The starting design is a 119-residue nanobody that sits against a bacterial polyketide cyclase, with its framework and CDR2 on the target's strands and its CDR3 reaching across neighbouring loops to a helix.

Target sequence: MASIVREIIVDAPPESVWATVGDFAGGAQRIAPGVFVDCRVEEGDVRALMFADGKIVRERLIARDEQSRRIVWGWLGDEVTHDNTSMQVFAEGEGRSRLVWIHDTLPDELGAWLAAAMDHLVPVFQQTLATEAKPT

Starting nanobody: EVQLLESGGGEVQPGGSLRLSCAASGFTIGDYASSWYRQAPGKQREWVSHISEEGDTRFAESVKGRFTISRDNAKNTLYLQMSSLRAEDTAVYYCARASSNGFFGVDVWGQGTLVTVKP

Here is the predicted structure of the unmutated complex.
């Protein structure tokens, strides 16, 4: 199993980061608008995400817990035999957060590609979550 | 030296029309999915419209029925035809090339062209 972990320090309080990250229906478009360009909720706790290249990926919500600020979903595709993706928000002090992002995915061959995709998205999430948190 | 350059922005009355152009250089526009985005003052950049490599089109709900997207592969140019314009359409409009890997998102941005809808 490919198991990939990234930790992201975000200049925003945990409740603000969670308001975006924990929103299964609308959070993806806000967190990465240049990557996730449309999202529609379907039956069975599934979201259909459209990427910038027009590809549509479906993901099922597995768990969402307000107290621990943790959300878990799985990628539903023929190229994947198992996927468990989680995000969890922790306080980091001084109005900052630590976002822990984990992919546990089969087959193992996806690991390098997923790691590269996650590394590309880390600075995107860091910037947008800080911007989303700032009231006007 | 891959580049996208937007043009055609300007001031327009409510209910009016504009056509934006996006000239591509350093690559063949028909080999990639392409999109238009916009950013209003004080807001996040938002997706407007998409044309796939195969020519399939898609639109944000806020512009569906008012905007169309097309490309001319011979001119290596992407277009956004905007009609029935409203004040909320005021923004800087950007064309964008999607990466061949969808998880990498947009890999080339234009510099933007300003559209202002005024009474």
């Amino acid at each position: 199993m490919a198991s990939i972990v990234r930790e992201i320090i975000v200049d925003a309080p945990p409740e603000s980061v969670w308001a975006t990250v924990g929103d299964f229906a609308g959070g993806a478009q806000r967190i990465a608008p240049g990557v996730f360009v449309d999202c529609r909720v379907e039956e069975g706790d599934v979201r259909a995400l459209m990427f910038a290249d027009g590809k549509i990926v479906r993901e099922r919500l597995i768990a969402r817990d307000e107290q621990s600020r943790r959300i878990v979903w799985g990628w539903l595709g023929d190229e994947v035999t198992h996927d468990n993706t989680s995000m969890q928000v922790f306080a980091e002090g001084e109005g900052r957060s630590r976002l822990v992002w984990i992919h546990d995915t089969l087959p193992d061959e996806l690991g390098a590609w997923l790691a590269a995709a996650m590394d590309h998205l880390v600075p995107v999430f860091q910037q947008t979550l800080a911007t989303e948190a700032k009231p006007t | 030296e891959v580049q996208l350059l937007e043009s055609g922005g300007g001031e327009v009355q409510p209910g009016g029309s504009l056509r934006l152009s996006c000239a591509a250089s350093g690559f063949t526009i028909g080999d990639y999915a392409s999109s238009w985005y916009r950013q209003a003052p004080g807001k996040q950049r938002e997706w407007v419209s998409h044309i796939s490599e195969e020519g399939d089109t898609r639109f944000a709900e806020s512009v569906k029925g008012r905007f169309t997207i097309s490309r001319d592969n011979a001119k290596n140019t992407l277009y956004l035809q905007m009609s029935s314009l409203r004040a909320e359409d005021t923004a800087v409009y950007y064309c964008a090339r999607a990466s061949s890997n969808g998880f990498f998102g947009v890999d080339v941005w234009g510099q933007g062209t300003l559209v202002t809808v005024k009474p």

All structures here are computer models, and all binding effects are predicted from them rather than measured. Residues are numbered sequentially along each chain, not by an antibody scheme.

On the strands, binder Y37 and W47 rest against target V37, binder W47 and R58 meet target M50, and binder E61 forms a salt bridge with target R40. Binder A33, H50 and A98 gather around the target's A52–D53 loop. In CDR3, N101 touches target W113, F103 lies against target F51, W113 and A117, F104 meets target H120, and V106 makes a backbone hydrogen bond with target G34. Each trial makes one substitution in the incumbent, the best design so far.

Trial 1 makes S100->D in CDR3, and predicted affinity stays about the same. The serine only grazes target D53, and the aspartate only grazes D53 and K55, forming no salt bridge. Elsewhere, binder H50 trades target G54 for M50, and binder E61 loses its bridge to target R40. The starting design remains the incumbent.

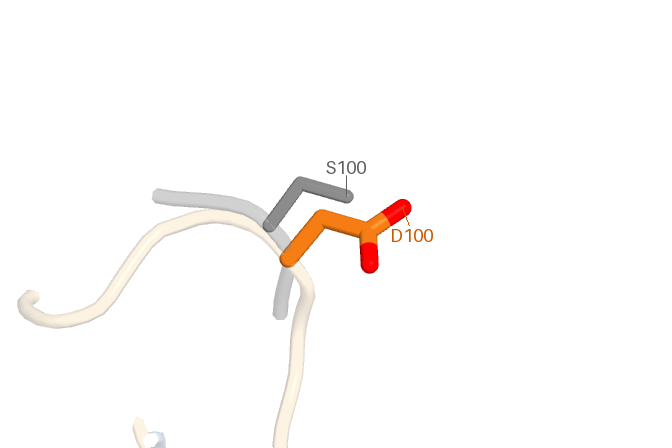
S100->D is shown with the old side chain in gray and the new one in orange; target residues are blue in close-ups, but none is near enough to appear here. Throughout, dashed lines are the polar contacts of just the one model drawn; the discussion ignores those that don't recur across predictions.

Trial 2, G105->N in CDR3, is expected to be a much weaker binder. The glycine lightly brushes target G34, V35 and A52, whereas the asparagine variant cannot be placed reliably on the target. There may be too little room for a side chain, or the loop may need glycine's backbone freedom. G105 stays.

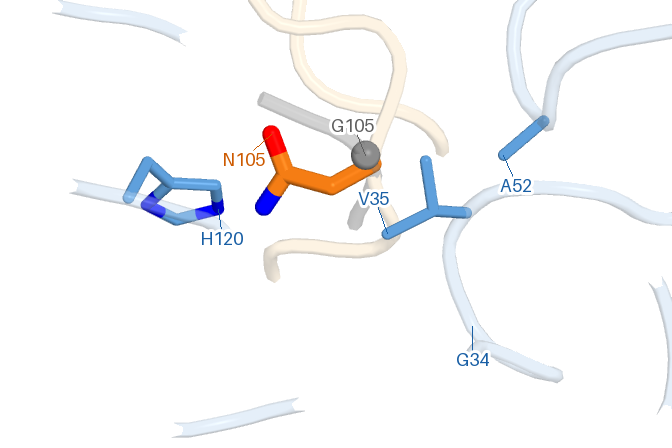
G105->N is shown with target G34, V35, A52 and H120.

In trial 3, H50->Y in CDR2 leaves predicted affinity essentially unchanged. Both rings lie against target D53 and G54. Histidine hydrogen-bonds to the backbone of target A52, while tyrosine bonds to that of D53 and also reaches M50. One arrangement seems to stand in for the other, and the incumbent keeps H50.

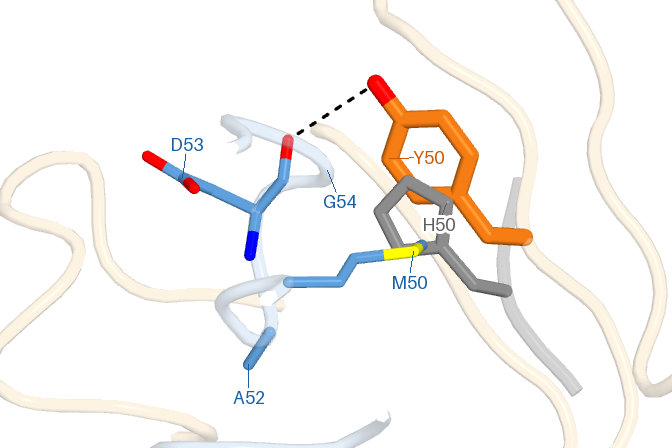
H50->Y appears beside target M50, A52, D53 and G54.

Trial 4 makes R58->S in CDR2, and predicted affinity falls. The arginine stretches over target M50 and I56; with serine, the model finds no dependable binding arrangement. Serine is probably too short to cover these hydrophobic strand residues, and the substitution is dropped.

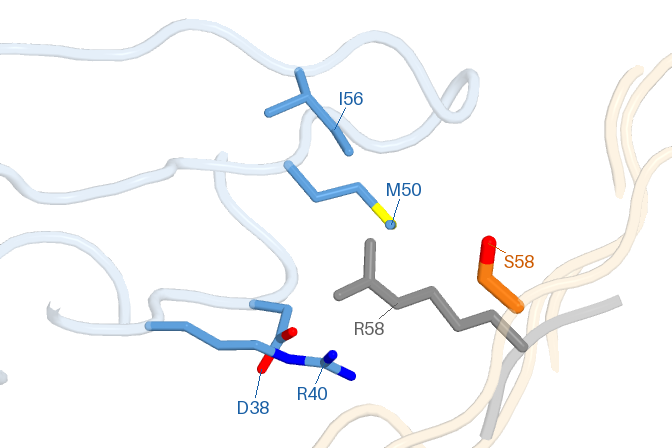
R58->S is drawn with target D38, R40, M50 and I56.

With F104->H in CDR3, trial 5 is expected to be a stronger binder. Either ring rests against target H120, but the backbone hydrogen bond to H120 moves from binder position 104 to F103. The backbone of binder F59 also gains a hydrogen bond to target R40, and binder H50 reaches target M50. A smaller, polar ring may be a better neighbour for the target's histidine. This variant becomes the incumbent.

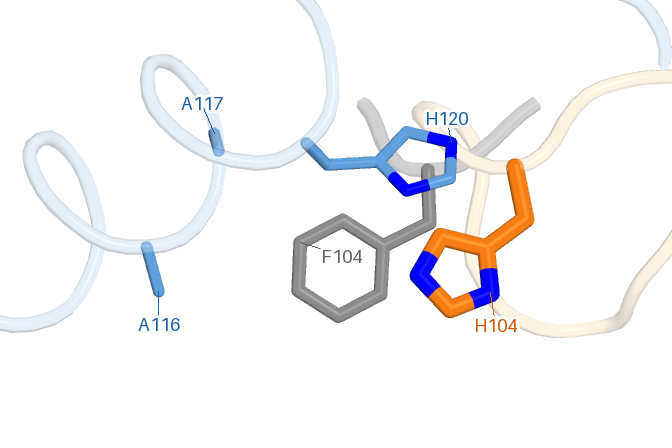
F104->H is shown with target A116, A117 and H120.

Trial 6 makes G105->Y, and predicted affinity falls sharply. Glycine's light contact with target G34, V35 and A52 gives way to a complex that cannot be modelled with confidence. As with asparagine, crowding or a strained loop is a plausible cause. The incumbent stands.

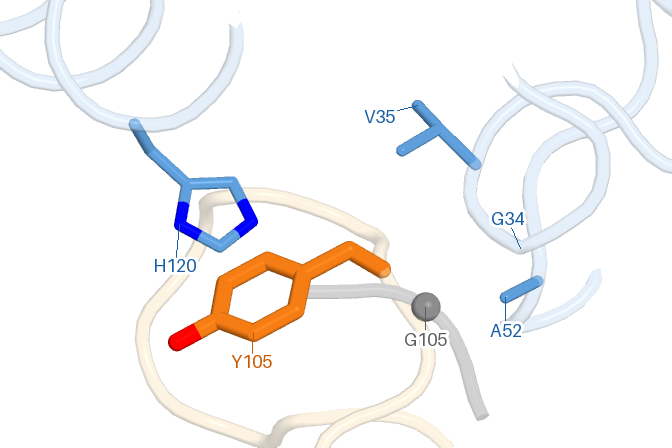
G105->Y appears with target G34, V35, A52 and H120.

Trial 7 makes G102->R in CDR3, and predicted affinity rises. Glycine only skims target V35, F51 and D53. Arginine lies along target F51, D53 and K55 and forms a salt bridge with D53, so it likely contributes both buried surface and a complementary charge. Although binder H50 loses target M50 and binder F103 loses target L121, R102 joins H104 in the incumbent.

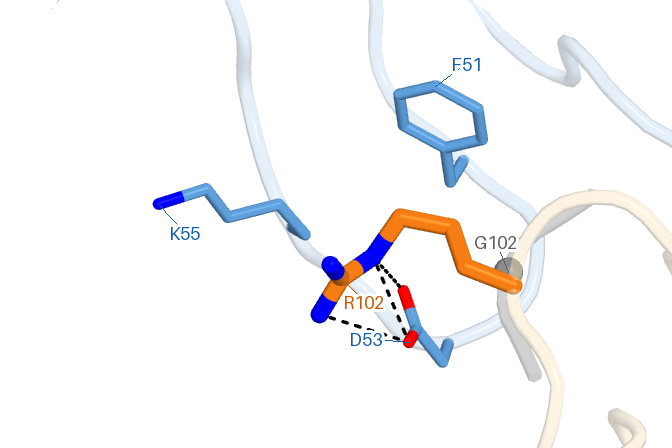
G102->R is drawn beside target F51, D53 and K55.

Trial 8, H104->F, restores the starting residue and is expected to be a weaker binder. Both rings touch target H120, so the contacts do not explain the difference. The result does agree with trial 5: histidine is preferred with or without R102, and it is retained.

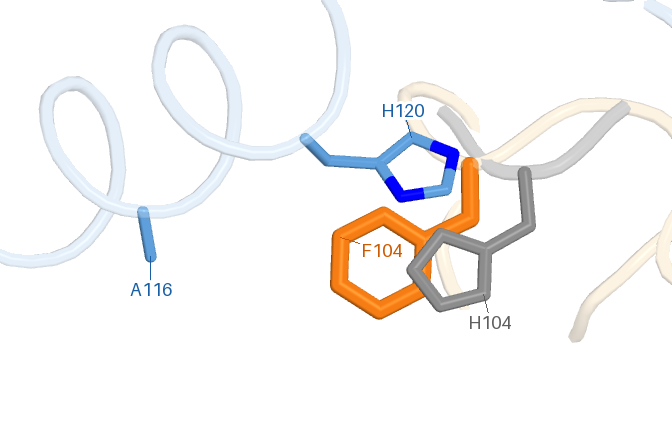
H104->F is shown with target A116 and H120.

In trial 9, R102->Y lowers predicted affinity. Tyrosine keeps the contacts with target F51, D53 and K55 and adds W113, but it cannot form the salt bridge to D53. The charge pair appears to be worth more than the extra aromatic contact, and R102 stays.

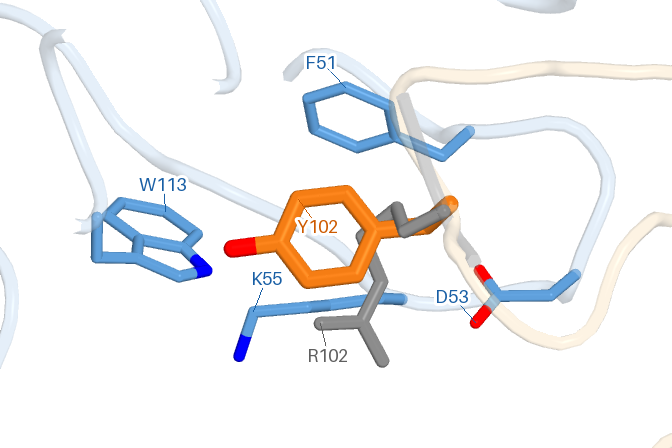
R102->Y appears among target F51, D53, K55 and W113.

Trial 10 makes H50->F, and predicted affinity holds roughly level. In this incumbent the histidine simply leans on target D53 and G54, and phenylalanine does the same, while binder R58 gains a hydrogen bond to the backbone of G54. Together with trial 3, this suggests that the ring's polarity matters little here. H50 remains.

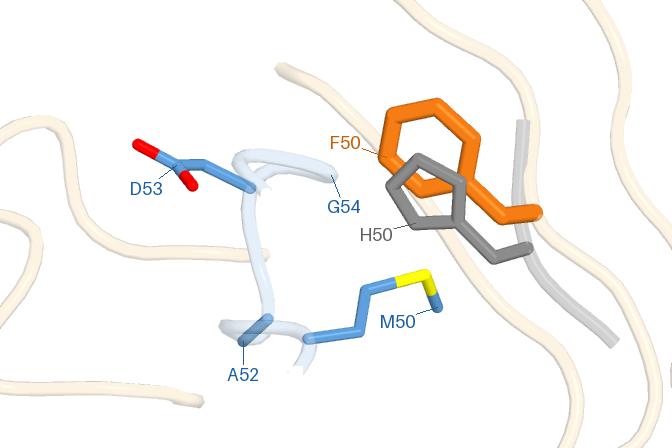
H50->F is drawn with target M50, A52, D53 and G54.

With G105->M, trial 11 is expected to be a weaker binder. Where glycine made only glancing contact with the target's loops, methionine presses against target V35, H120 and L121, and the nanobody shifts. Binder S100, F103 and H104 pick up new contacts, but W47 loses target D38 and M50, and H50 loses target D53. Making room for the side chain seems to cost more than it returns, and the glycine is kept.

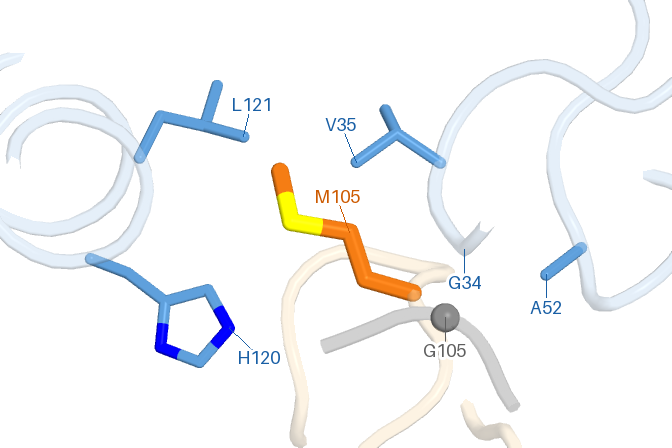
G105->M is shown among target G34, V35, A52, H120 and L121.

Trial 12, V106->Y in CDR3, is expected to be a stronger binder. Valine's contact is a backbone hydrogen bond with target G34, whereas tyrosine spreads over target G34, V37 and A52. A broad ring plausibly suits this patch of small, nonpolar residues. Binder H50 moves from target D53 and G54 to M50, binder A98 loses D53, and binder R58 settles against target R40. Y106 is carried forward with R102 and H104.

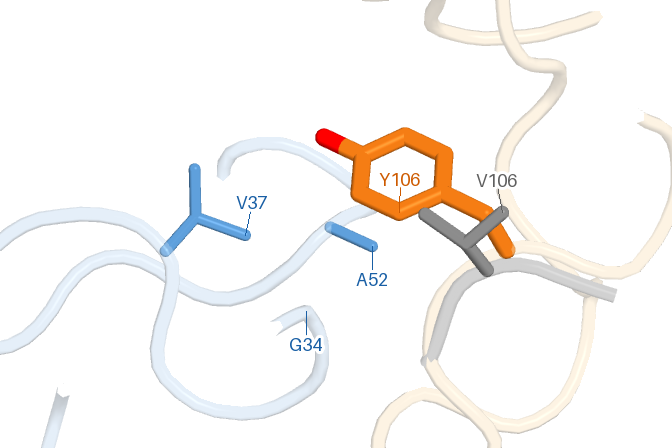
V106->Y appears with target G34, V37 and A52.

Trial 13 makes R58->Y, and predicted affinity falls. In the incumbent, arginine forms a salt bridge with target D38 and lies against M50 and the like-charged R40. Tyrosine keeps only M50, and binder H50 gains target G54 but loses its hydrogen bond to A52. The missing bridge is a likely part of the cost. R58 stays.

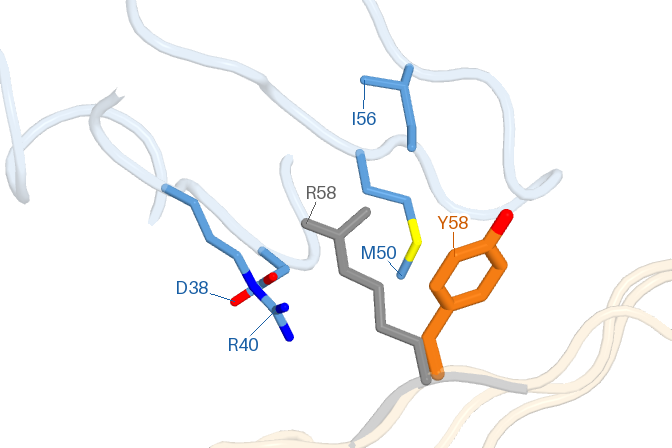
R58->Y is drawn beside target D38, R40, M50 and I56.

In trial 14, Y106->L brings a large fall in predicted affinity. Leucine holds target A52 but not G34 or V37, and the nanobody changes position. Despite some new contacts, binder A33 loses target D53, H50 loses its hydrogen bond to target A52, and A98 also leaves A52. The tyrosine may therefore help seat the surrounding interface, and it is retained.

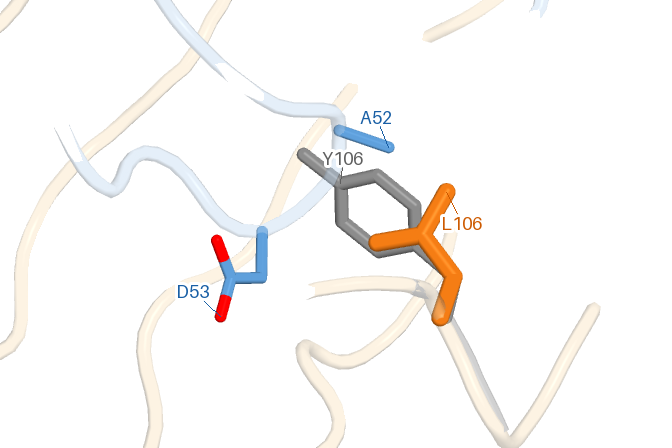
Y106->L is shown with target A52 and D53, with the old binder laid onto the new pose.

Trial 15, R102->D, is expected to be a weaker binder. Aspartate forms a salt bridge with target K55, but it puts a negative charge beside target D53 and gives up arginine's packing, including that against F51. Binder H50 and Y106 gain hydrogen bonds to the target backbone, while Y106 loses target G34. Length and a positive charge seem to serve this site better, and the incumbent is unchanged.

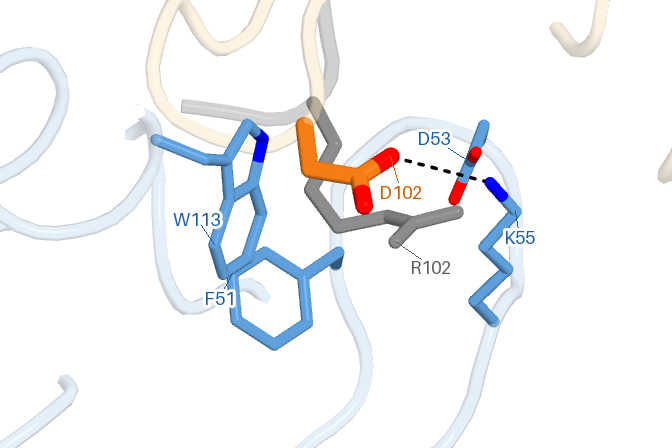
R102->D appears with target F51, D53, K55 and W113.

Trial 16 makes R58->E, and predicted affinity falls. Glutamate keeps target M50 and turns the like-charge approach to target R40 into a salt bridge, but the bridge to D38 disappears. With both charges present on the target, relieving one repulsion can sacrifice what is apparently a more useful pairing. R58 is kept.

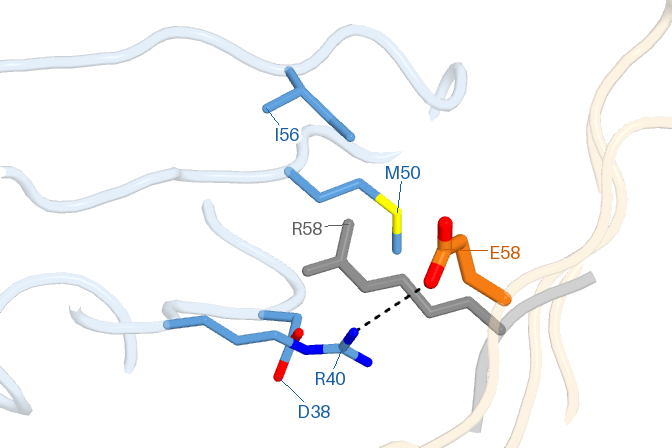
R58->E is shown with target D38, R40, M50 and I56.

With F103->D in CDR3, trial 17 is expected to be a far weaker binder. Phenylalanine nestles among target F51, W113 and A117, with its backbone hydrogen-bonded to H120. The aspartate variant has no trustworthy placement, probably because a short, charged side chain cannot fill this hydrophobic site and is costly to bury. F103 stays.

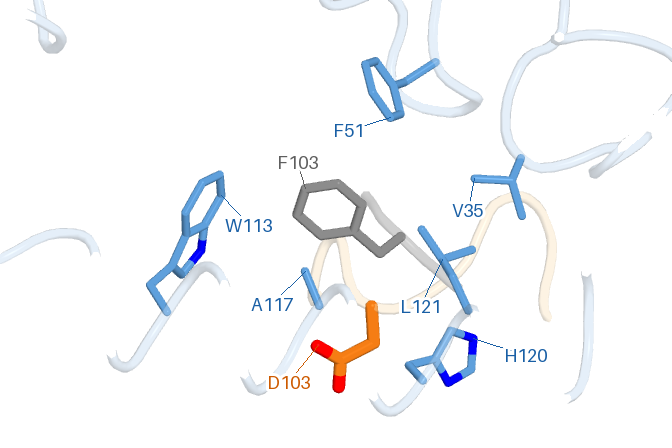
F103->D is laid onto the earlier design's pose, with target V35, F51, W113, A117, H120 and L121.

Trial 18 makes Y106->P, and predicted affinity falls steeply. Proline touches target G34 and A52 but misses V37. Binder Y37 picks up that contact and H50 regains target D53 and G54, while R58 no longer rests against target R40. Losing the broad ring probably hurts, as with leucine, and proline may also constrain the backbone. The incumbent keeps Y106.

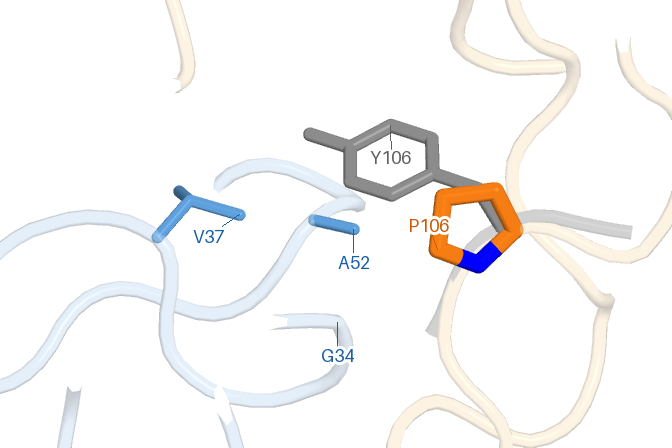
Y106->P is drawn with target G34, V37 and A52.

The best design overall is that of trial 12, carrying G102->R, F104->H and V106->Y. It is expected to be a much stronger binder than the start, and its interface is modelled with confidence.

Final nanobody: EVQLLESGGGEVQPGGSLRLSCAASGFTIGDYASSWYRQAPGKQREWVSHISEEGDTRFAESVKGRFTISRDNAKNTLYLQMSSLRAEDTAVYYCARASSNRFHGYDVWGQGTLVTVKP

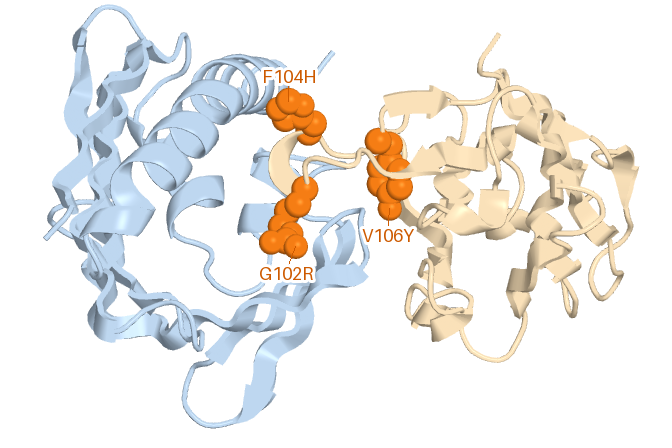
The whole final complex is shown with the target in pale blue, the binder in pale orange and the side chains that differ from the start as orange spheres.

Against this target, the predictions favor a CDR3 with specific chemistry from position 102 to 106. Position 102 does best with a long, positive side chain that lies along target F51 and pairs with D53; tyrosine and aspartate both fall short. Position 103 appears to need a hydrophobic ring among target F51, W113 and A117, although only aspartate is tested against it. At 104, histidine is favored over phenylalanine, and in the final model it hydrogen-bonds to target H120. Glycine outranks every replacement tried at 105, and at 106 a broad tyrosine ring across target G34, V37 and A52 outranks valine, leucine and proline.

Outside CDR3, the predictions favor arginine at 58, covering target M50 and pairing with D38, over serine, tyrosine or glutamate, even with target R40 close by. Binder A33, W47, F59 and A98 also contact the target but are untested. There is more freedom at position 50, where histidine, tyrosine and phenylalanine fare alike, and at 100, which tolerates aspartate. The main things to avoid are bulk at 105, a negative charge at 58, 102 or 103, and a smaller, nonaromatic residue at 106.